Nanobody design against a STAS/SEC14 domain-containing protein

Target, a STAS/SEC14 domain-containing protein from a marine sediment metagenome: MDMKIPEYEFLKDKNILLLKPSLIHRSQDSIETLRKIIELVAKYGYPNVLGDFRGLEIDFSLWSTIEKSKQWKRLGVSWNVKLAAVFDKLEDGNLMRINTLFSHGFNVTAYTDYDEAIEWLSKT

Starting binder, a 115-residue nanobody (VHH): QVQLQESGGGLVQPGGSLRLSCAASGSISNFNHLGWYRQPPGKQREWVATISARGKKTYADSVKGRFAISRDNAKNTVYLQMNDLKPEDTAVYYCNAFQQGRNSWGQGTQVTVSS

Modelled complex:
Amino acid sequence: MDMKIPEYEFLKDKNILLLKPSLIHRSQDSIETLRKIIELVAKYGYPNVLGDFRGLEIDFSLWSTIEKSKQWKRLGVSWNVKLAAVFDKLEDGNLMRINTLFSHGFNVTAYTDYDEAIEWLSKT
Amino acid sequence: QVQLQESGGGLVQPGGSLRLSCAASGSISNFNHLGWYRQPPGKQREWVATISARGKKTYADSVKGRFAISRDNAKNTVYLQMNDLKPEDTAVYYCNAFQQGRNSWGQGTQVTVSS
Repeated sequence: MDMKIPEYEFLKDKNILLLKPSLIHRSQDSIETLRKIIELVAKYGYPNVLGDFRGLEIDFSLWSTIEKSKQWKRLGVSWNVKLAAVFDKLEDGNLMRINTLFSHGFNVTAYTDYDEAIEWLSKT
Repeated sequence: QVQLQESGGGLVQPGGSLRLSCAASGSISNFNHLGWYRQPPGKQREWVATISARGKKTYADSVKGRFAISRDNAKNTVYLQMNDLKPEDTAVYYCNAFQQGRNSWGQGTQVTVSS
């Protein structure tokens, strides 16, 4: 099984787990990759999470987004963890994806400005 | 949920200009992003421009240098200045406000660029 640990950085001073784009692009293909991301979140004590999707073409369907949100809940990620995504632009697909996660009970939003995302994730 | 209402669309000749306005029913200062989207005839809706809470502006390549997004938080209004309009800019233009996973869309305003 080709299991990849995501490229990431833990921003200790802000208690934010930053996930980098290349692995997130691959995660559409594997629940095992999602499990490794959840293990990483648990390792750092359930910090807030920033997914940095800048420079990627996100190829997620609405169905895949719904299935992944169910898997996040099954694995213990919930409202108490703030999630932010940063995109180069907020296309309909990205708006729909984030809205779908929000409607499934995730404390989630999106930005096109990295510093605005960090600011939101840093507020208690 | 904020309500959005677009205005300023119409018929214009190639090379002309239009200014679209999007009036919000409430404060827009707290939104993550405010944006303009358009749906050309027979095509899917596509992104045009976004302005962030800090005022960072981003544009689709097809409109960069011709269109300018702005906002006036005191008037709860977002603008799209469209210059040097081309027939391919013909579309229904939609305003979007996005905060914390919630989308709000306006009803759309028609822009037609035709000689």

The site spanned target D88 to E119, combining hydrophobic residues (L90, L95, I98, F102), a strand (V108 to Y111) and an acidic patch (D113, D115, E116, E119). At the start, the binder's CDR1 lay against the strand, CDR2 faced the acidic patch, and CDR3 met both the strand and the helix bearing target L95. Binder framework residues Y37, R45, W47 and W105 covered the stretch from target K89 to L95.

All structures and binding outcomes here were computed, not measured, and may be mistaken. Residues are numbered sequentially along each chain, not by an antibody scheme.

1. R54N/K56R/G101H changed CDR2 and CDR3. Binder R54 had touched target D115 and E116 and formed a salt bridge with E119. Binder K56 had hydrogen-bonded to the target T112 backbone, and G101 had lightly brushed the target's helix and strand. With these changes, engagement was predicted to be severely impaired, and the starting design remained the current lead. The variant could not be placed reliably. Crowding by histidine at 101 was one possible cause, but no change was isolated.

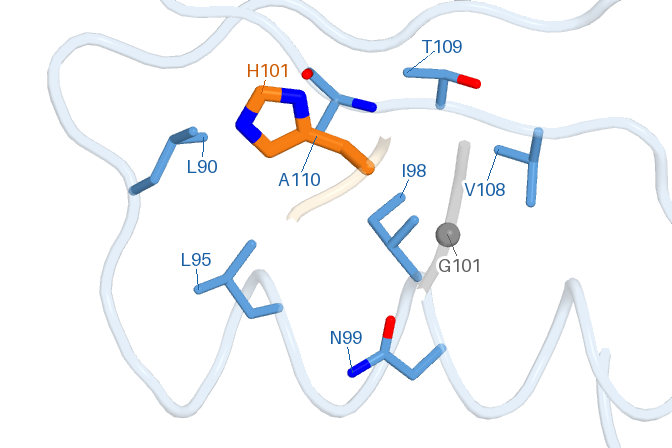
G101H beside target I98, N99, V108 and T109, with the old residue in gray, the new side chain in orange and target residues in blue. Here and below, any dashes link polar atoms that lie close in one sampled model; the discussion ignores those that don't recur across predictions.

2. H33V changed a CDR1 histidine that had packed against target L90, Y111 and T112 and hydrogen-bonded to the A110 and T112 backbones. Against the target, this candidate was predicted to perform better than the current lead, and replaced it. Valine kept the packing on target L90 and Y111 without either hydrogen bond. A compact hydrophobic side chain probably suited these neighbors better than a polar ring, whose bonds may not have repaid the cost of shedding water.

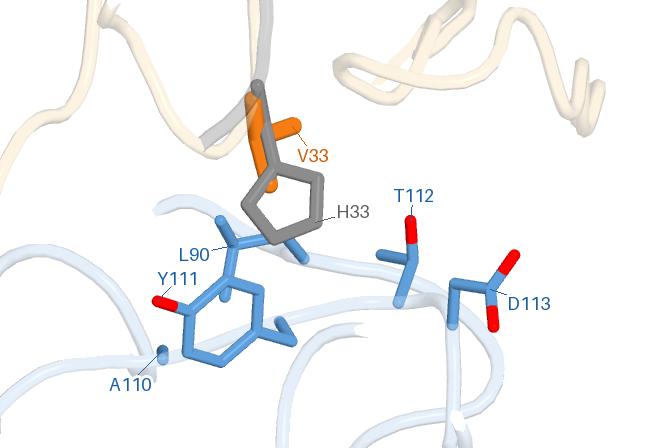
H33V with target L90, A110, Y111 and T112.

3. S52L/A53W enlarged two CDR2 residues. The serine had hydrogen-bonded to target E116, which the alanine had only grazed. The predicted effect was strongly unfavorable, and no dependable binding mode emerged. Leucine cannot donate serine's side-chain hydrogen bond and may have been a poor neighbor for a carboxylate, although the tryptophan could also have contributed.

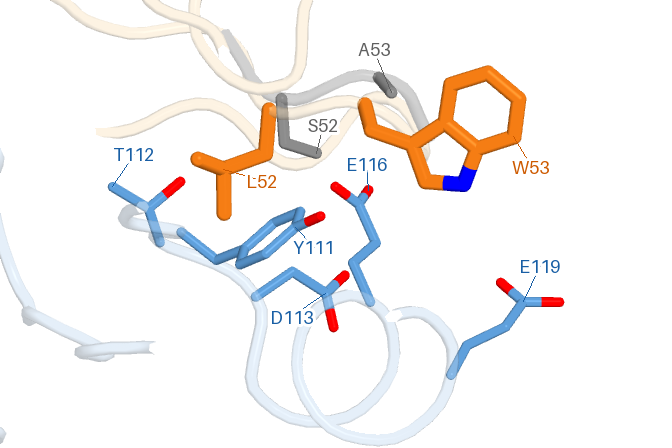
S52L/A53W laid onto the earlier design's pose, near target D113, E116 and E119.

4. V33G/A53K/T58L changed CDR1 and CDR2. Binder V33 had rested against target L90 and Y111, while A53 and T58 had scarcely reached target E116 and D88, respectively. Binding was expected to fall far below that of the current lead, and the modelled placement was uncertain. Glycine plausibly left a gap where valine had packed, but its share of the loss was unknown.

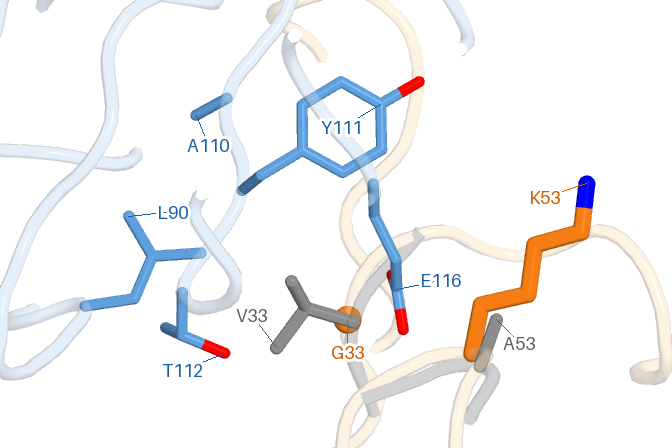
V33G/A53K overlaid on the earlier pose, with target L90, Y111 and E116.

5. R54Q/N96H/R102K changed CDR2 and CDR3. Binder R54 had engaged the acidic patch, N96 had grazed target L95, and R102 had leaned on target F102. The current lead was predicted to remain the better binder by a wide margin. The candidate docked differently, with Q54 against target D92, H96 against target F102, and K102 lacking a steady partner. Because the whole binder had moved, these contacts did not identify the cause.

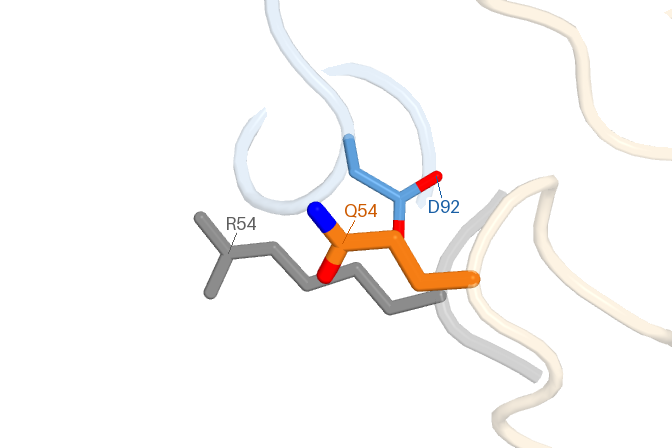
R54Q beside target D92, with the old binder laid onto the new pose.

6. K56T/G101R changed the CDR2 lysine that had contacted target T112 and D113, and the CDR3 glycine whose backbone hydrogen-bonded to target N99 in the current lead. Taking on this pair was predicted to weaken engagement greatly, and no trustworthy pose resulted. Arginine may have been too large for the glycine's place, though shortening residue 56 could also have mattered.

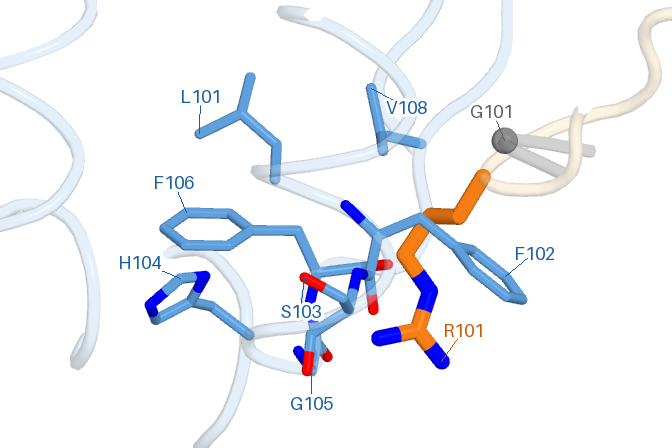
G101R laid onto the earlier pose, near target F102, F106 and V108.

7. G101M changed only that glycine, the backbone partner of target N99. The variant was computed to perform far worse than the current lead and had no well-defined position on the target. A change at 101 was therefore enough for a large predicted loss. The loop probably needed glycine's small size or its access to backbone angles that other residues disfavor, which also fit the histidine and arginine variants.

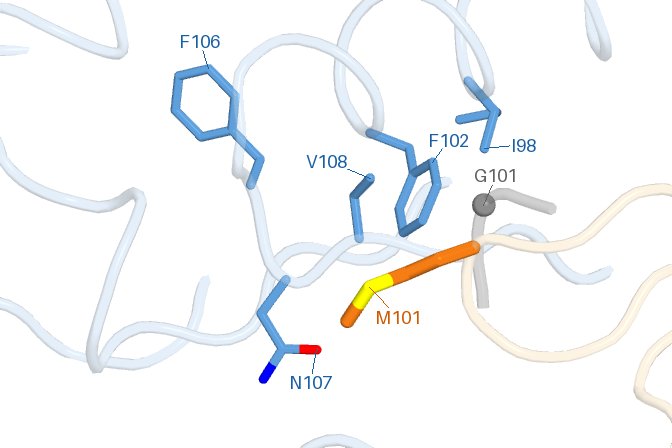
G101M with target I98, F102, F106 and V108.

8. N32A/G101L/N103I changed CDR1 and CDR3. Binder N32 had hydrogen-bonded to target T109 and the A110 backbone and packed against Y111. Binder G101 had bonded to target N99, and N103 had touched target L95. The prediction was strongly unfavorable, with no reliable pose. Losing the glycine could have been sufficient, so little was learned about the other two positions.

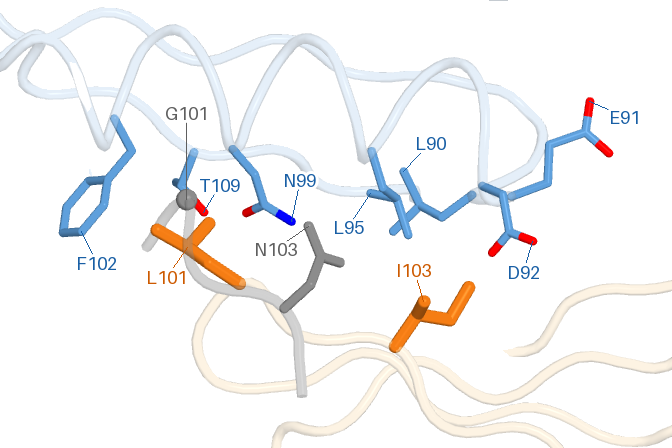
G101L/N103I with target L95, N99, F102 and T109.

9. S52K/K56D/R102T rearranged charges in CDR2 and CDR3. Binder S52 had bonded to target E116, K56 had contacted target T112 and D113, and R102 had lain against target F102. Binding was expected to decrease sharply relative to the current lead, and the arrangement of the complex was unresolved. Repulsion between the new aspartate and target D113 was a possible reason, as was replacing the small serine with a long lysine.

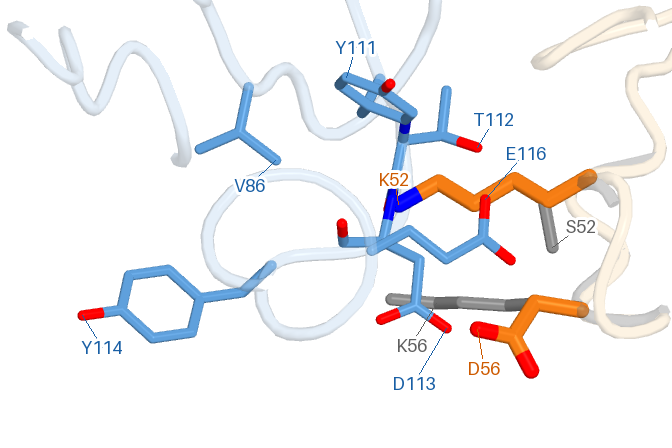
S52K/K56D overlaid on the earlier pose, with target T112, D113 and E116.

10. N32Y/T50L/N103V changed one residue in each CDR. Binder N32 had bonded to the target strand, T50 had brushed target L90 and T112, and N103 had rested on target L95. The current lead was predicted to stay far ahead, and the candidate found no convincing pose. Tyrosine probably could not reproduce asparagine's close hydrogen bonds to the strand, but the other changes were not ruled out.

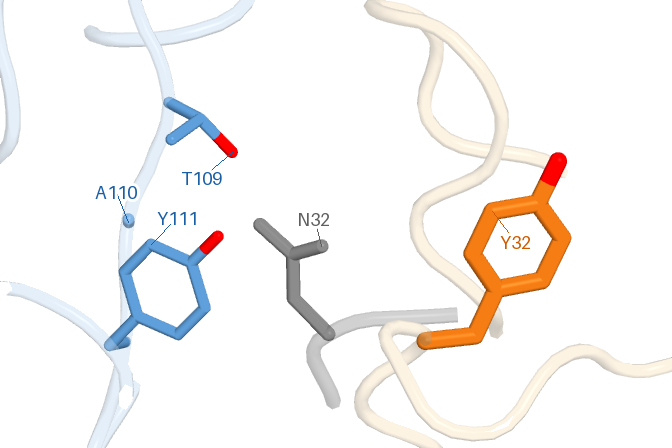
N32Y laid onto the earlier pose, beside target T109, A110 and Y111.

11. R102T, this time alone, shortened the CDR3 arginine lying against target F102. Engagement was predicted to be preserved, and the current lead was kept. Threonine packed against the same ring, suggesting that this contact needed neither length nor charge. That pointed to the CDR2 changes as the likelier problem in candidate 9.

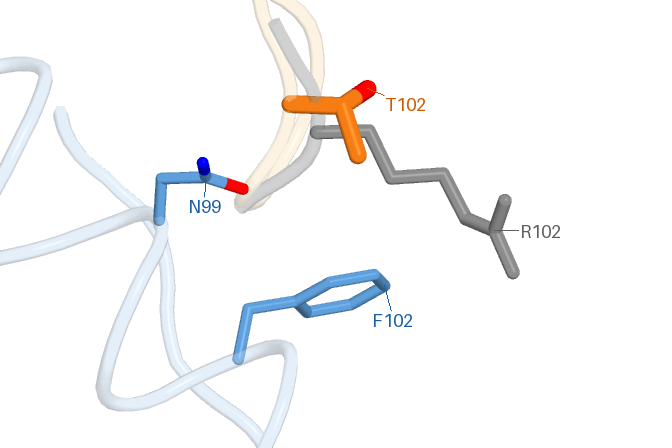
R102T with target N99 and F102.

12. A53R/F98L/Q100E changed CDR2 and CDR3. Binder A53 had barely reached target E116, F98 had packed among target L90, L95, I98 and A110, and the Q100 backbone had bonded to target T109. The variant was predicted to outperform the current lead, and all three changes were carried forward. R53 formed a backbone hydrogen bond to target E116 and a salt bridge with E119. L98 retained target L95 and A110, and E100 kept the backbone bond. Binder Y37, W47 and N103 gained packing on target D92, L90 and N99, respectively, while R54 lost target D115. Better charge pairing or closer seating around the smaller leucine could have helped, but neither was isolated.

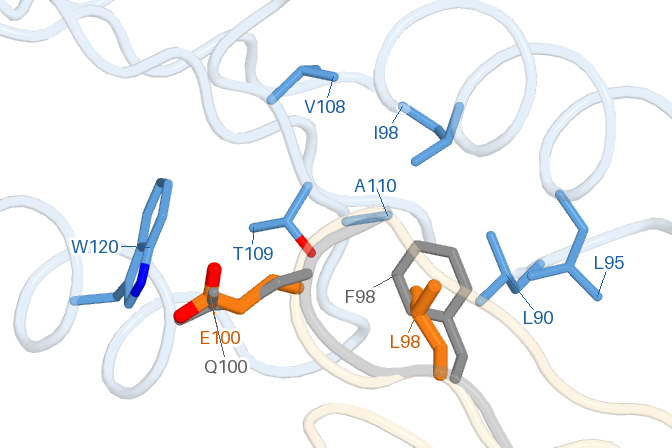
F98L/Q100E with target L90, L95, I98, T109 and A110.

13. T58N/N103S changed a CDR2 threonine that had grazed target D88 and a CDR3 asparagine that had packed against target L95 and N99. The computed effect was favorable, and this candidate became the current lead. S103 hydrogen-bonded to target N99, N58 only skimmed target D88 and T112, and binder K56 lost its bond to the T112 backbone. A short hydroxyl side chain suited to the target's amide offered a plausible explanation, though a contribution from N58 could not be excluded.

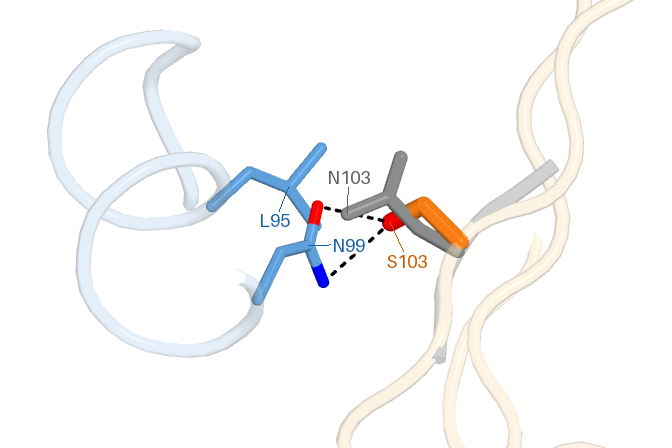
N103S with target L95 and N99.

14. R54H changed the CDR2 arginine that had formed a salt bridge with target E119 and held E116 through packing and a backbone hydrogen bond. Binding was expected to stay level with the current lead, which was retained. Histidine kept both contacts with target E116 but lost the salt bridge, so that bridge appeared dispensable, at least with binder R53 next door.

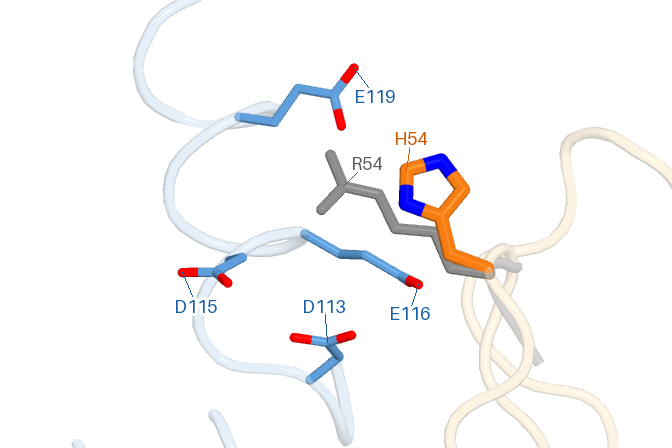
R54H with target D113, D115, E116 and E119.

15. N32G/L98S trimmed the CDR1 asparagine bonded to target T109 and A110, and the CDR3 leucine packed against target L95 and A110. The current lead was predicted to be much the better binder. G32 only brushed target E116, and S98 scarcely met target L95. Binder E100 and G101 lost their backbone bonds to target T109 and N99, although R53 gained a salt bridge with target E116. One or both of the removed side chains had probably helped seat CDR3.

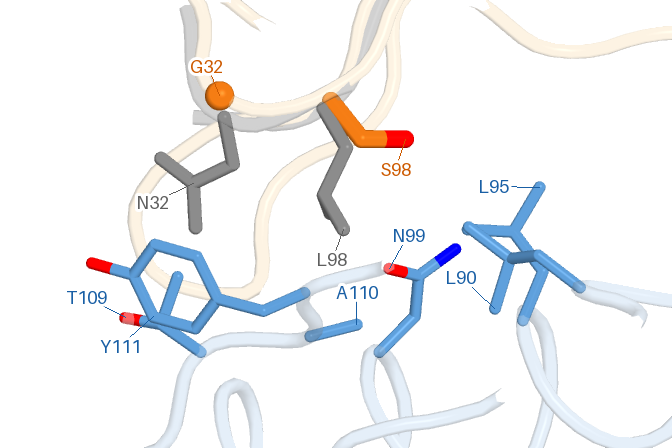
N32G/L98S with target L95, N99, T109, A110 and Y111.

16. R54I/E100Y changed the CDR2 arginine facing target E116 and E119, and the CDR3 glutamate whose backbone had bonded to target T109. With these changes, predicted engagement was about the same, so the current lead stood. Both backbone bonds survived, and I54 still packed against target E116. The bridge to target E119 disappeared, while Y100 reached target W120 and R53 paired with target E116. Both positions seemed tolerant because they bonded through the main chain, though gains and losses might also have cancelled.

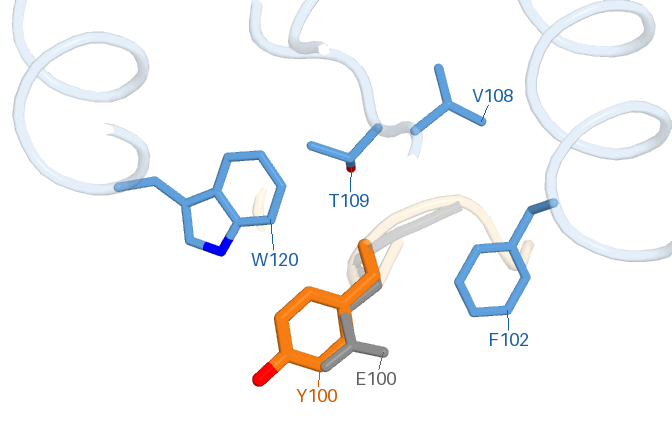
E100Y with target F102, V108, T109 and W120.

17. R53S/L98D/E100D changed CDR2 and CDR3. The backbones of binder R53 and E100 had bonded to target E116 and T109, respectively, and L98 had sat against target L95 and A110. This candidate was predicted to perform far worse than the current lead and could not be docked with confidence. Burying aspartate against a hydrophobic surface was a likely cost, consistent with the earlier serine variant at 98, though neither change was tested alone.

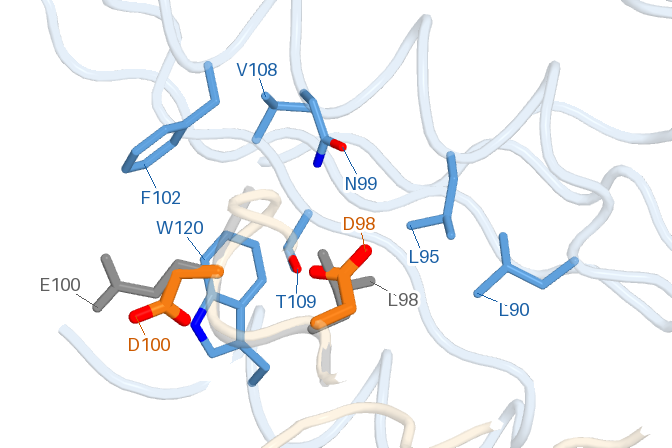
L98D/E100D laid onto the earlier pose, near target L90, L95, V108 and T109.

The best design overall was candidate 13, which carried H33V/A53R/T58N/F98L/Q100E/N103S and was predicted to bind far better than the start, with a confidently modelled interface.

Final sequence: QVQLQESGGGLVQPGGSLRLSCAASGSISNFNVLGWYRQPPGKQREWVATISRRGKKNYADSVKGRFAISRDNAKNTVYLQMNDLKPEDTAVYYCNALQEGRSSWGQGTQVTVSS

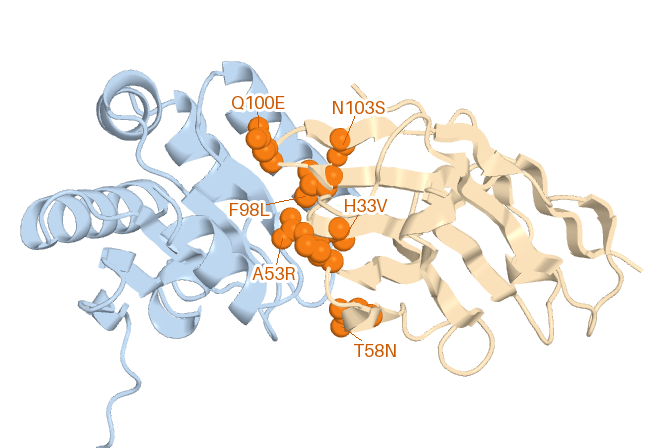
The whole final complex, with the target in pale blue, the binder in pale orange and side chains that differ from the start as orange spheres.

The predictions favored moderately sized hydrophobic side chains at the center of the interface, with binder V33 against target L90, Y111 and T112, and L98 against target L95 and A110. Beside them they favored small polar partners, with binder N32 bonding to target T109 and A110, S52 to target E116, and S103 to target N99. Glycine was preferred at binder 101, whose backbone bonded to target N99 and V108 in the final model. Of these preferences, only those at 33 and 101 were backed by single changes. Framework Y37, W47 and W105 supplied aromatic packing and R45 paired with target D92, but none was varied.

Facing the acidic patch, the favored CDR2 was positively charged, although individual salt bridges seemed optional. The one from binder R53 to target E119 was absent from the final model, whereas the backbone bonds from 53 and 54 to target E116 persisted. Binder positions 54, 100 and 102 accepted quite different side chains. The predictions argued most clearly against replacing G101 with a bulky residue. From combined changes, they also argued against replacing N32 or S52, removing the side chain at 33, placing an acid at 56, or making 98 polar or charged.